# Recognition of an Actinomycetota toxin by a nanobody

Target, a toxin from Actinomycetota: MEVLRSAFRHGILTEDIHHAVRYSLVLEQIGEDPVRYLVLGPACSGRLLELVVLDRPQGPAVIHAMGMRPKYQRLLPKGGSR

Starting nanobody binder, numbered sequentially along the chain: QLQLQESGPGLVKPSETLSLTCTVSGGSISSSFLSWGWIRQPPGKGLEWIGDIESSGSTNYNPSLENRVTISVDTSKNQFSLKLSSVTAADTAVYYCARTGPYNTNRLGGHVRGQGTLVTVSS

All structures here were computed rather than measured, so every effect on binding is a prediction.

## Mutant 1

The edit changed binder serine 32 to glycine in CDR1. The serine had hydrogen-bonded to target Asp55 through both backbone and side chain, bonded to the Arg56 backbone, and rested against Gly59. The mutant underperformed the starting design in silico and was discarded. Glycine only grazed target Asp55 and Pro60, suggesting that a side chain was needed to hold the loop in place.

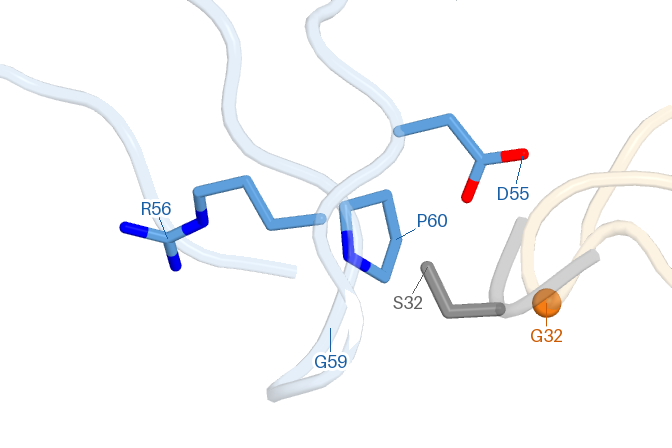
Serine 32 to glycine, with the old side chain gray, the new residue orange, and target Asp55, Arg56, Gly59 and Pro60 blue. These views use one predicted model apiece and draw its polar contacts as dashes; the text follows the consensus of the predictions, so the two can differ.

## Mutant 2

At the same site beside target Asp55, the edit was serine 32 to arginine. Predicted stability was about unchanged, and the parent sequence stayed. Arginine kept the backbone bond to Asp55, lay against target Pro57 and bonded to its backbone. These new contacts may have offset the loss of other hydrogen bonds, including that from binder Tyr103 to target His18.

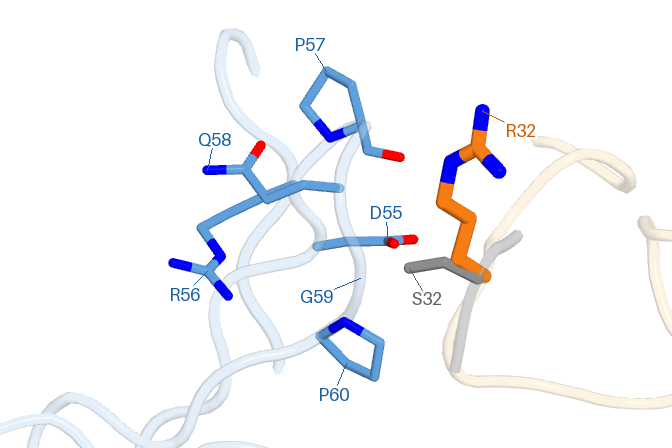
Serine 32 to arginine, beside target Asp55 through Pro60.

## Mutant 3

This mutant changed binder phenylalanine 33 to serine. The CDR1 ring had sat against target Val21, Leu27, Tyr37, Val39, Val53 and Pro60. The edit was predicted to destabilize the complex severely and was dropped. No reliable binding pose emerged, probably because a small polar side chain could not cover this largely hydrophobic patch.

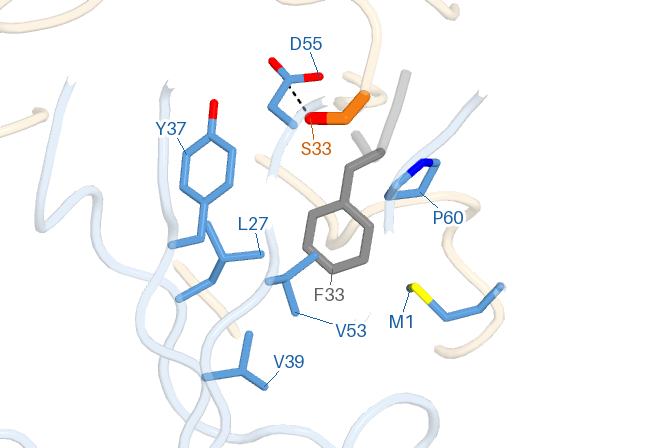
Phenylalanine 33 to serine, among target Leu27, Tyr37, Val39, Val53 and Pro60.

## Mutant 4

The edit, serine 31 to asparagine, replaced a CDR1 residue that hydrogen-bonded to target Asp55. By the score, the mutant was far inferior to the parent sequence, which was retained. Its placement on the target was uncertain. Asparagine can also donate hydrogen bonds, so its greater size or different geometry may have been the obstacle.

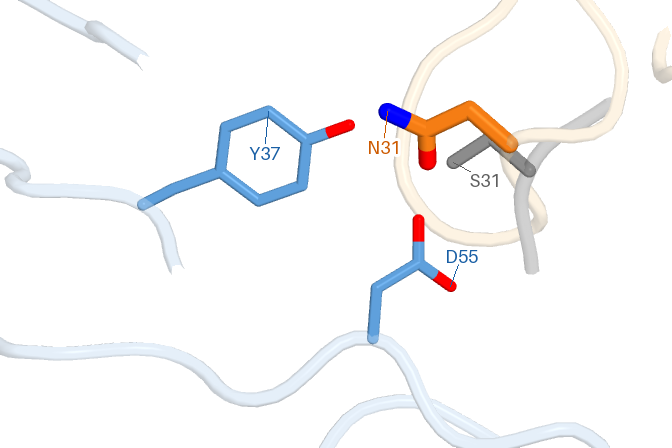
Serine 31 to asparagine, laid onto the parent pose near target Tyr37 and Asp55.

## Mutant 5

Two binder edits were combined: leucine 34 to aspartate in CDR1 and tyrosine 103 to phenylalanine in CDR3. The leucine had touched target Leu27 and Tyr37, while the tyrosine had contacted Met1, Val21 and Arg22 and bonded to His18. The pair greatly underperformed in silico and was rejected. No dependable pose remained. A charge beside nonpolar residues was a plausible cause, but its effect could not be separated from loss of the tyrosine hydroxyl.

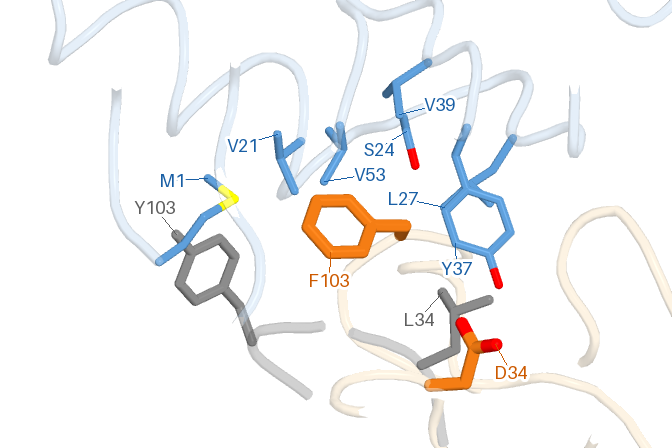
Leucine 34 to aspartate and tyrosine 103 to phenylalanine, laid onto the parent pose near target Met1, Val21, Leu27 and Tyr37.

## Mutant 6

This mutant paired serine 31 to threonine with arginine 99 to threonine. The serine had bonded to target Asp55, and the CDR3 arginine had leaned on target Leu27 and bonded to its backbone. Strong destabilization was predicted, so neither edit was kept. The binder could not be placed with confidence. Crowding at position 31, lost reach at position 99, or both could have been responsible.

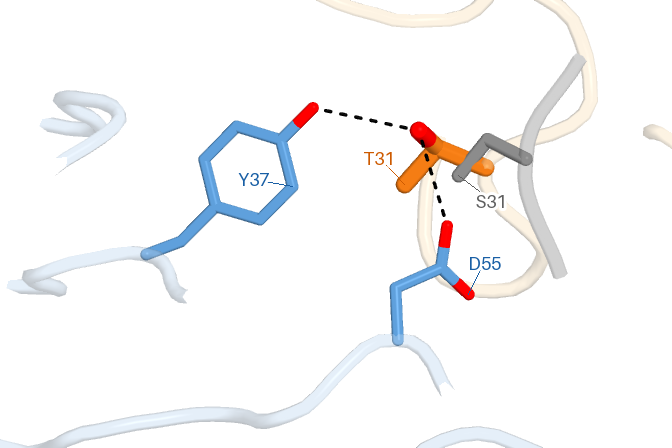
Serine 31 to threonine, near target Tyr37 and Asp55.

## Mutant 7

In CDR3, the edit was threonine 105 to valine. The threonine had rested on target Arg22 and hydrogen-bonded to its backbone. The mutant roughly tied with the parent sequence by the score and was not adopted. Valine, similar in shape but without a hydroxyl, preserved the packing and lost the bond, which therefore seemed to contribute little.

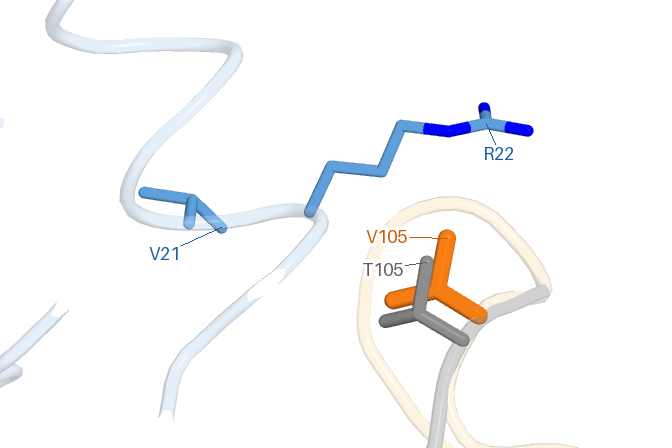
Threonine 105 to valine, beside target Val21 and Arg22.

## Mutant 8

The edit changed binder serine 32 to threonine, at the site contacting target Asp55, Arg56 and Gly59. This mutant outperformed the parent sequence in silico and replaced it. Threonine retained the serine's contacts and added packing against target Pro57. Its methyl group probably supplied nonpolar contact while its hydroxyl preserved the hydrogen bonding.

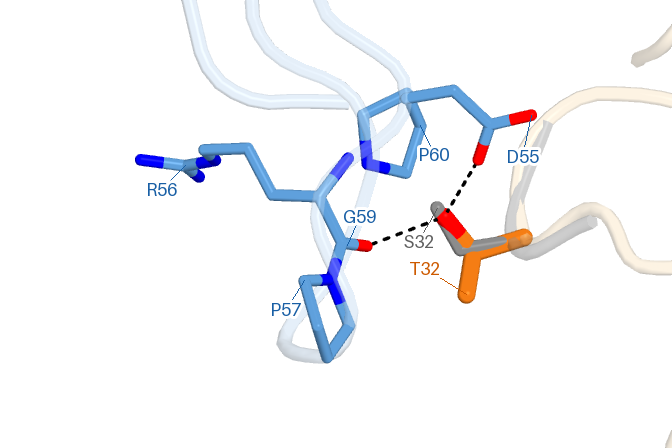
Serine 32 to threonine, with target Asp55, Arg56, Pro57 and Gly59.

## Mutant 9

The edit phenylalanine 33 to asparagine replaced the binder ring lying on target Tyr37, Val53 and their neighbors. The result was far inferior by the score, and the parent sequence stood. As with serine here, no trustworthy pose was found. A polar amide was presumably a poor partner for the hydrophobic surface.

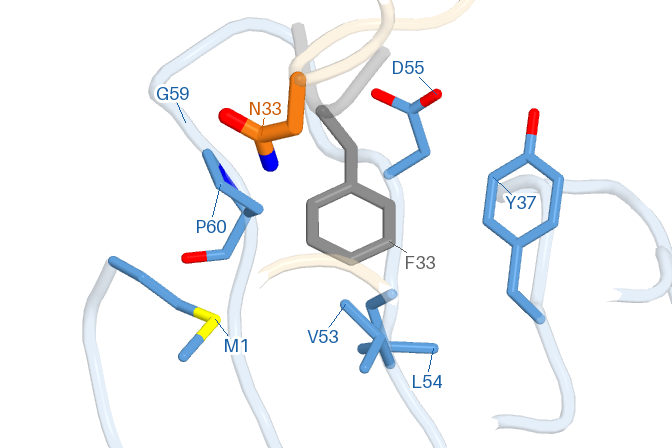
Phenylalanine 33 to asparagine, laid onto the parent pose near target Met1, Tyr37, Val53 and Pro60.

## Mutant 10

This mutant changed glycine 101 to asparagine, at a CDR3 position with no consistent target contact. The edit was predicted to stabilize the complex and entered the parent sequence. Asparagine only brushed target Ser24 and Leu27, but other contacts shifted. Binder Asn104 bonded to the target Ser24 backbone, binder Tyr103 reached target Pro60, and binder Phe33 exchanged target Val21 and Val39 for Met1. Binder Arg99 stopped packing against target Leu27. The benefit may thus have come indirectly, from a reshaped or less flexible loop.

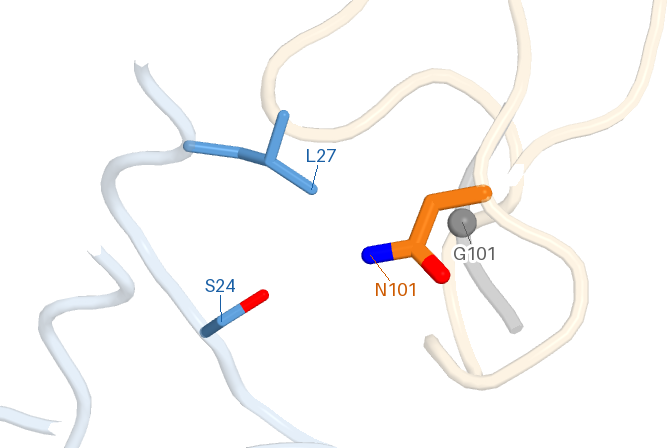
Glycine 101 to asparagine, near target Ser24 and Leu27.

## Mutant 11

Two CDR3 edits came together: threonine 105 to valine and glycine 109 to alanine. The threonine now lay against target Arg22 and Tyr23, with a backbone-to-backbone bond to Arg22, whereas the glycine had no regular partner. The mutant was superior by the score, and both edits were carried forward. Valine reproduced the threonine's contacts, and alanine lightly touched target Ser24. Valine's earlier neutrality hinted that alanine helped, perhaps by stiffening the loop, but the parent sequence had since changed and neither edit could be credited alone.

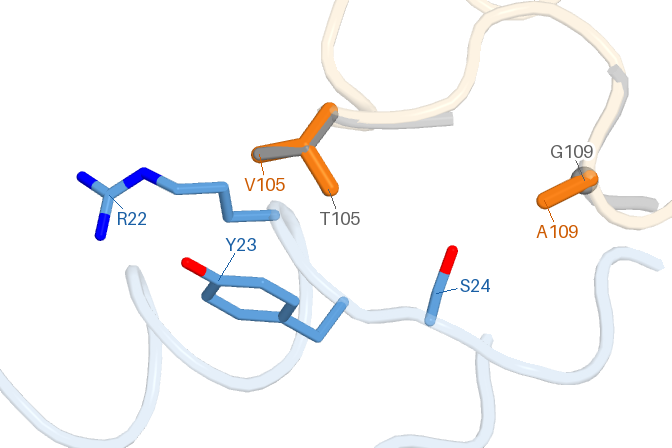
Threonine 105 to valine and glycine 109 to alanine, with target Arg22, Tyr23 and Ser24.

## Mutant 12

The binder edits were serine 31 to glycine and arginine 99 to isoleucine. The serine still bonded to target Asp55, while the arginine by now only skimmed target Leu27 and Tyr37. The mutant underperformed in silico and was set aside. Glycine lost the bond, and isoleucine made no lasting contact. These losses apparently outweighed binder Phe33's new packing on target Val39 and backbone bond to Asp55, though each edit's share was unknown.

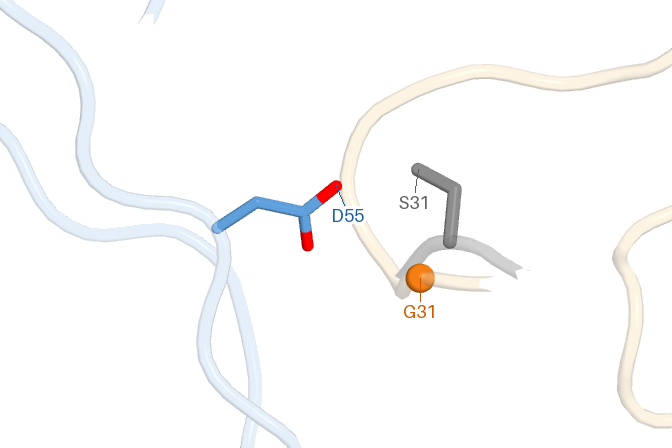
Serine 31 to glycine, beside target Asp55.

## Mutant 13

Here phenylalanine 33 to tryptophan accompanied arginine 99 to isoleucine. The ring had contacted target Met1, Leu27, Tyr37, Val53 and Pro60, and the arginine had been marginal to the interface. The pair was predicted to destabilize the complex greatly and was not kept. Yet tryptophan retained the ring's partners and added target Val39, and new bonds formed to target Gln29 and Val21. Isoleucine found no steady partner, while binder Thr32 and Tyr103 lost their packing on target Gly59 and Pro60, respectively. The contacts did not explain so large a decline.

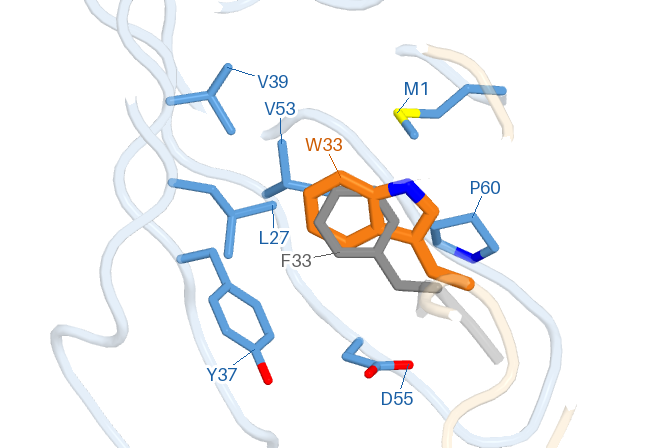
Phenylalanine 33 to tryptophan, among target Met1, Leu27, Tyr37, Val39, Val53 and Pro60.

## Mutant 14

This mutant combined leucine 34 to tryptophan with tyrosine 103 to tryptophan. The leucine had rested on target Leu27 and Tyr37, and the tyrosine on target Met1 and Pro60. In silico it performed about as well as the parent sequence, which remained. Both tryptophans kept those partners, binder Trp34 bonded to target Tyr37, and the binder Phe33 backbone bonded to target Asp55. The two sites seemed to accept larger rings together without net benefit.

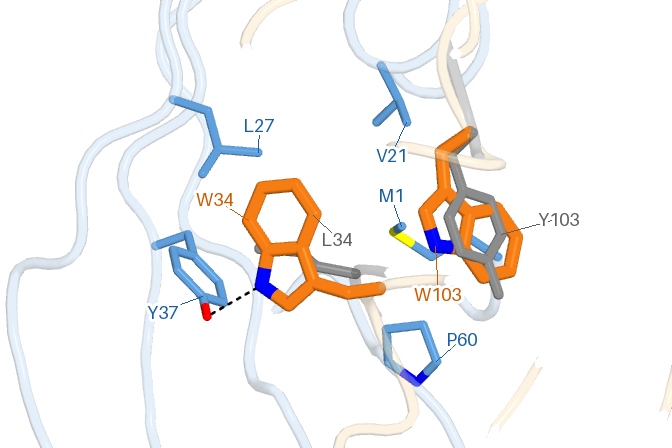
Leucine 34 to tryptophan and tyrosine 103 to tryptophan, with target Met1, Leu27, Tyr37 and Pro60.

## Mutant 15

The edit was proline 102 to arginine in CDR3. The proline had touched target Val21 in the starting design but no longer held a steady contact. Superior by the score, this mutant became the parent sequence. Arginine scarcely reached target Pro60. However, binder Phe33 regained target Val21 and Val39, and binder Arg99 again bonded to the target Leu27 backbone. Removing proline's backbone constraint may have let these residues settle more closely.

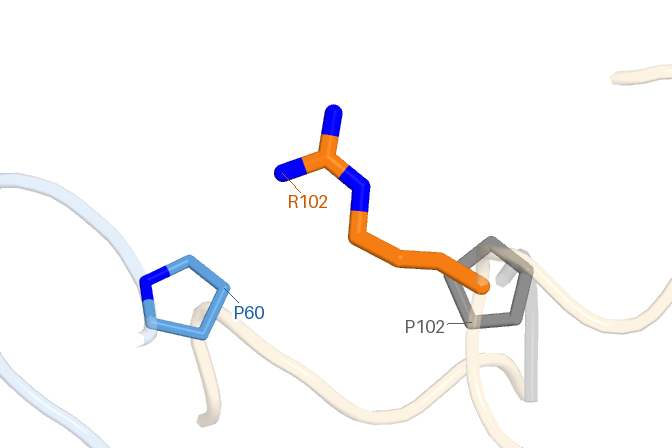
Proline 102 to arginine, near target Pro60.

## Mutant 16

The binder edits were leucine 34 to glutamine and leucine 108 to aspartate. Leu34 had lain against target Leu27 and Tyr37, while Leu108 in CDR3 had no persistent contact. The mutant was predicted to destabilize the complex, leaving the parent sequence in place. Glutamine touched and bonded to target Tyr37 but lost Leu27, and aspartate remained unengaged. Binder Arg99 gained packing on target Leu27, while binder His111 lost packing on target Ser24. Reduced nonpolar contact at position 34 was a likely cost, although the new charge could also have mattered.

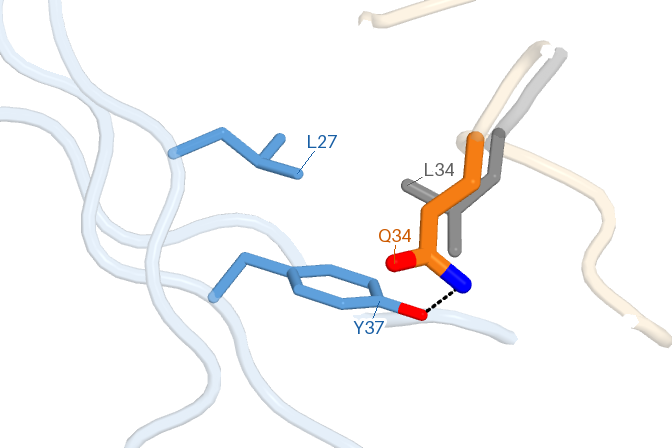
Leucine 34 to glutamine, beside target Leu27 and Tyr37.

## Mutant 17

The edit changed binder phenylalanine 33 to arginine. The ring had covered target Met1, Val21, Leu27, Tyr37, Val39, Val53 and Pro60. The mutant underperformed by a wide margin in silico and was discarded. No convincing pose was obtained. Arginine offered bulk, but burying its charge on this patch was probably too costly.

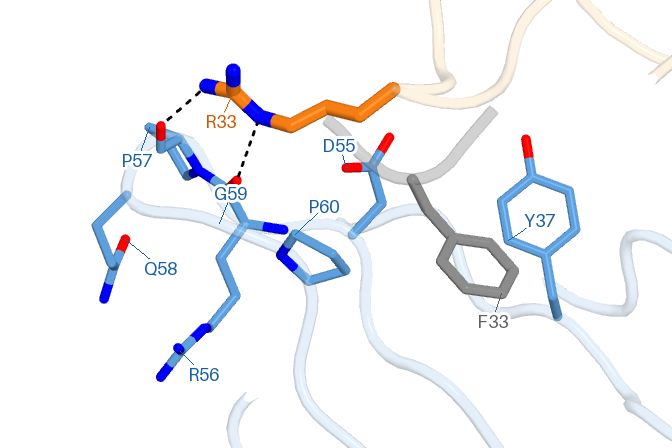
Phenylalanine 33 to arginine, near target Tyr37 and Asp55 through Pro60.

## The resulting design

Best sequence overall: QLQLQESGPGLVKPSETLSLTCTVSGGSISSTFLSWGWIRQPPGKGLEWIGDIESSGSTNYNPSLENRVTISVDTSKNQFSLKLSSVTAADTAVYYCARTNRYNVNRLAGHVRGQGTLVTVSS

This design carried serine 32 to threonine, glycine 101 to asparagine, proline 102 to arginine, threonine 105 to valine and glycine 109 to alanine. It far outperformed the starting design in silico, and its interface was predicted with confidence.

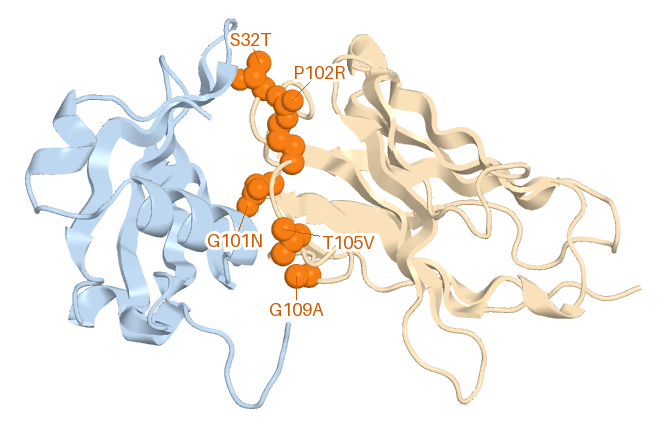
The whole final complex, with the target pale blue, the binder pale orange, and side chains that differ from the start as orange spheres.

## What the target wanted from a binder

The predictions favored a hydrophobic center bordered by hydrogen bonds. Binder Phe33 supplied that center, on the target patch around Leu27, Tyr37, Val39 and Val53. Beside it, position 34 suited a nonpolar side chain able to reach both Leu27 and Tyr37. Small hydroxyl-bearing residues, binder Ser31 and Thr32, engaged target Asp55, with threonine also reaching Pro57.

In CDR3, the favored design placed aromatic Tyr103 on target Met1, Val21 and Pro60, and a branched residue at 105 on target Arg22 and Tyr23. Binder Asn101, Asn104 and His111 bonded to target Ser24, with His111 lying along the adjoining strand and Arg99 reaching its backbone at Leu27. Edits at binder positions 101 and 102 appeared to help largely by repositioning other residues.

The predictions argued against polar or charged residues at binder position 33 and against asparagine at 31. Other replacements of Ser31, polar residues at 34, tryptophan at 33 and removal of Arg99 also fared poorly, but only in paired edits, which made those warnings less certain.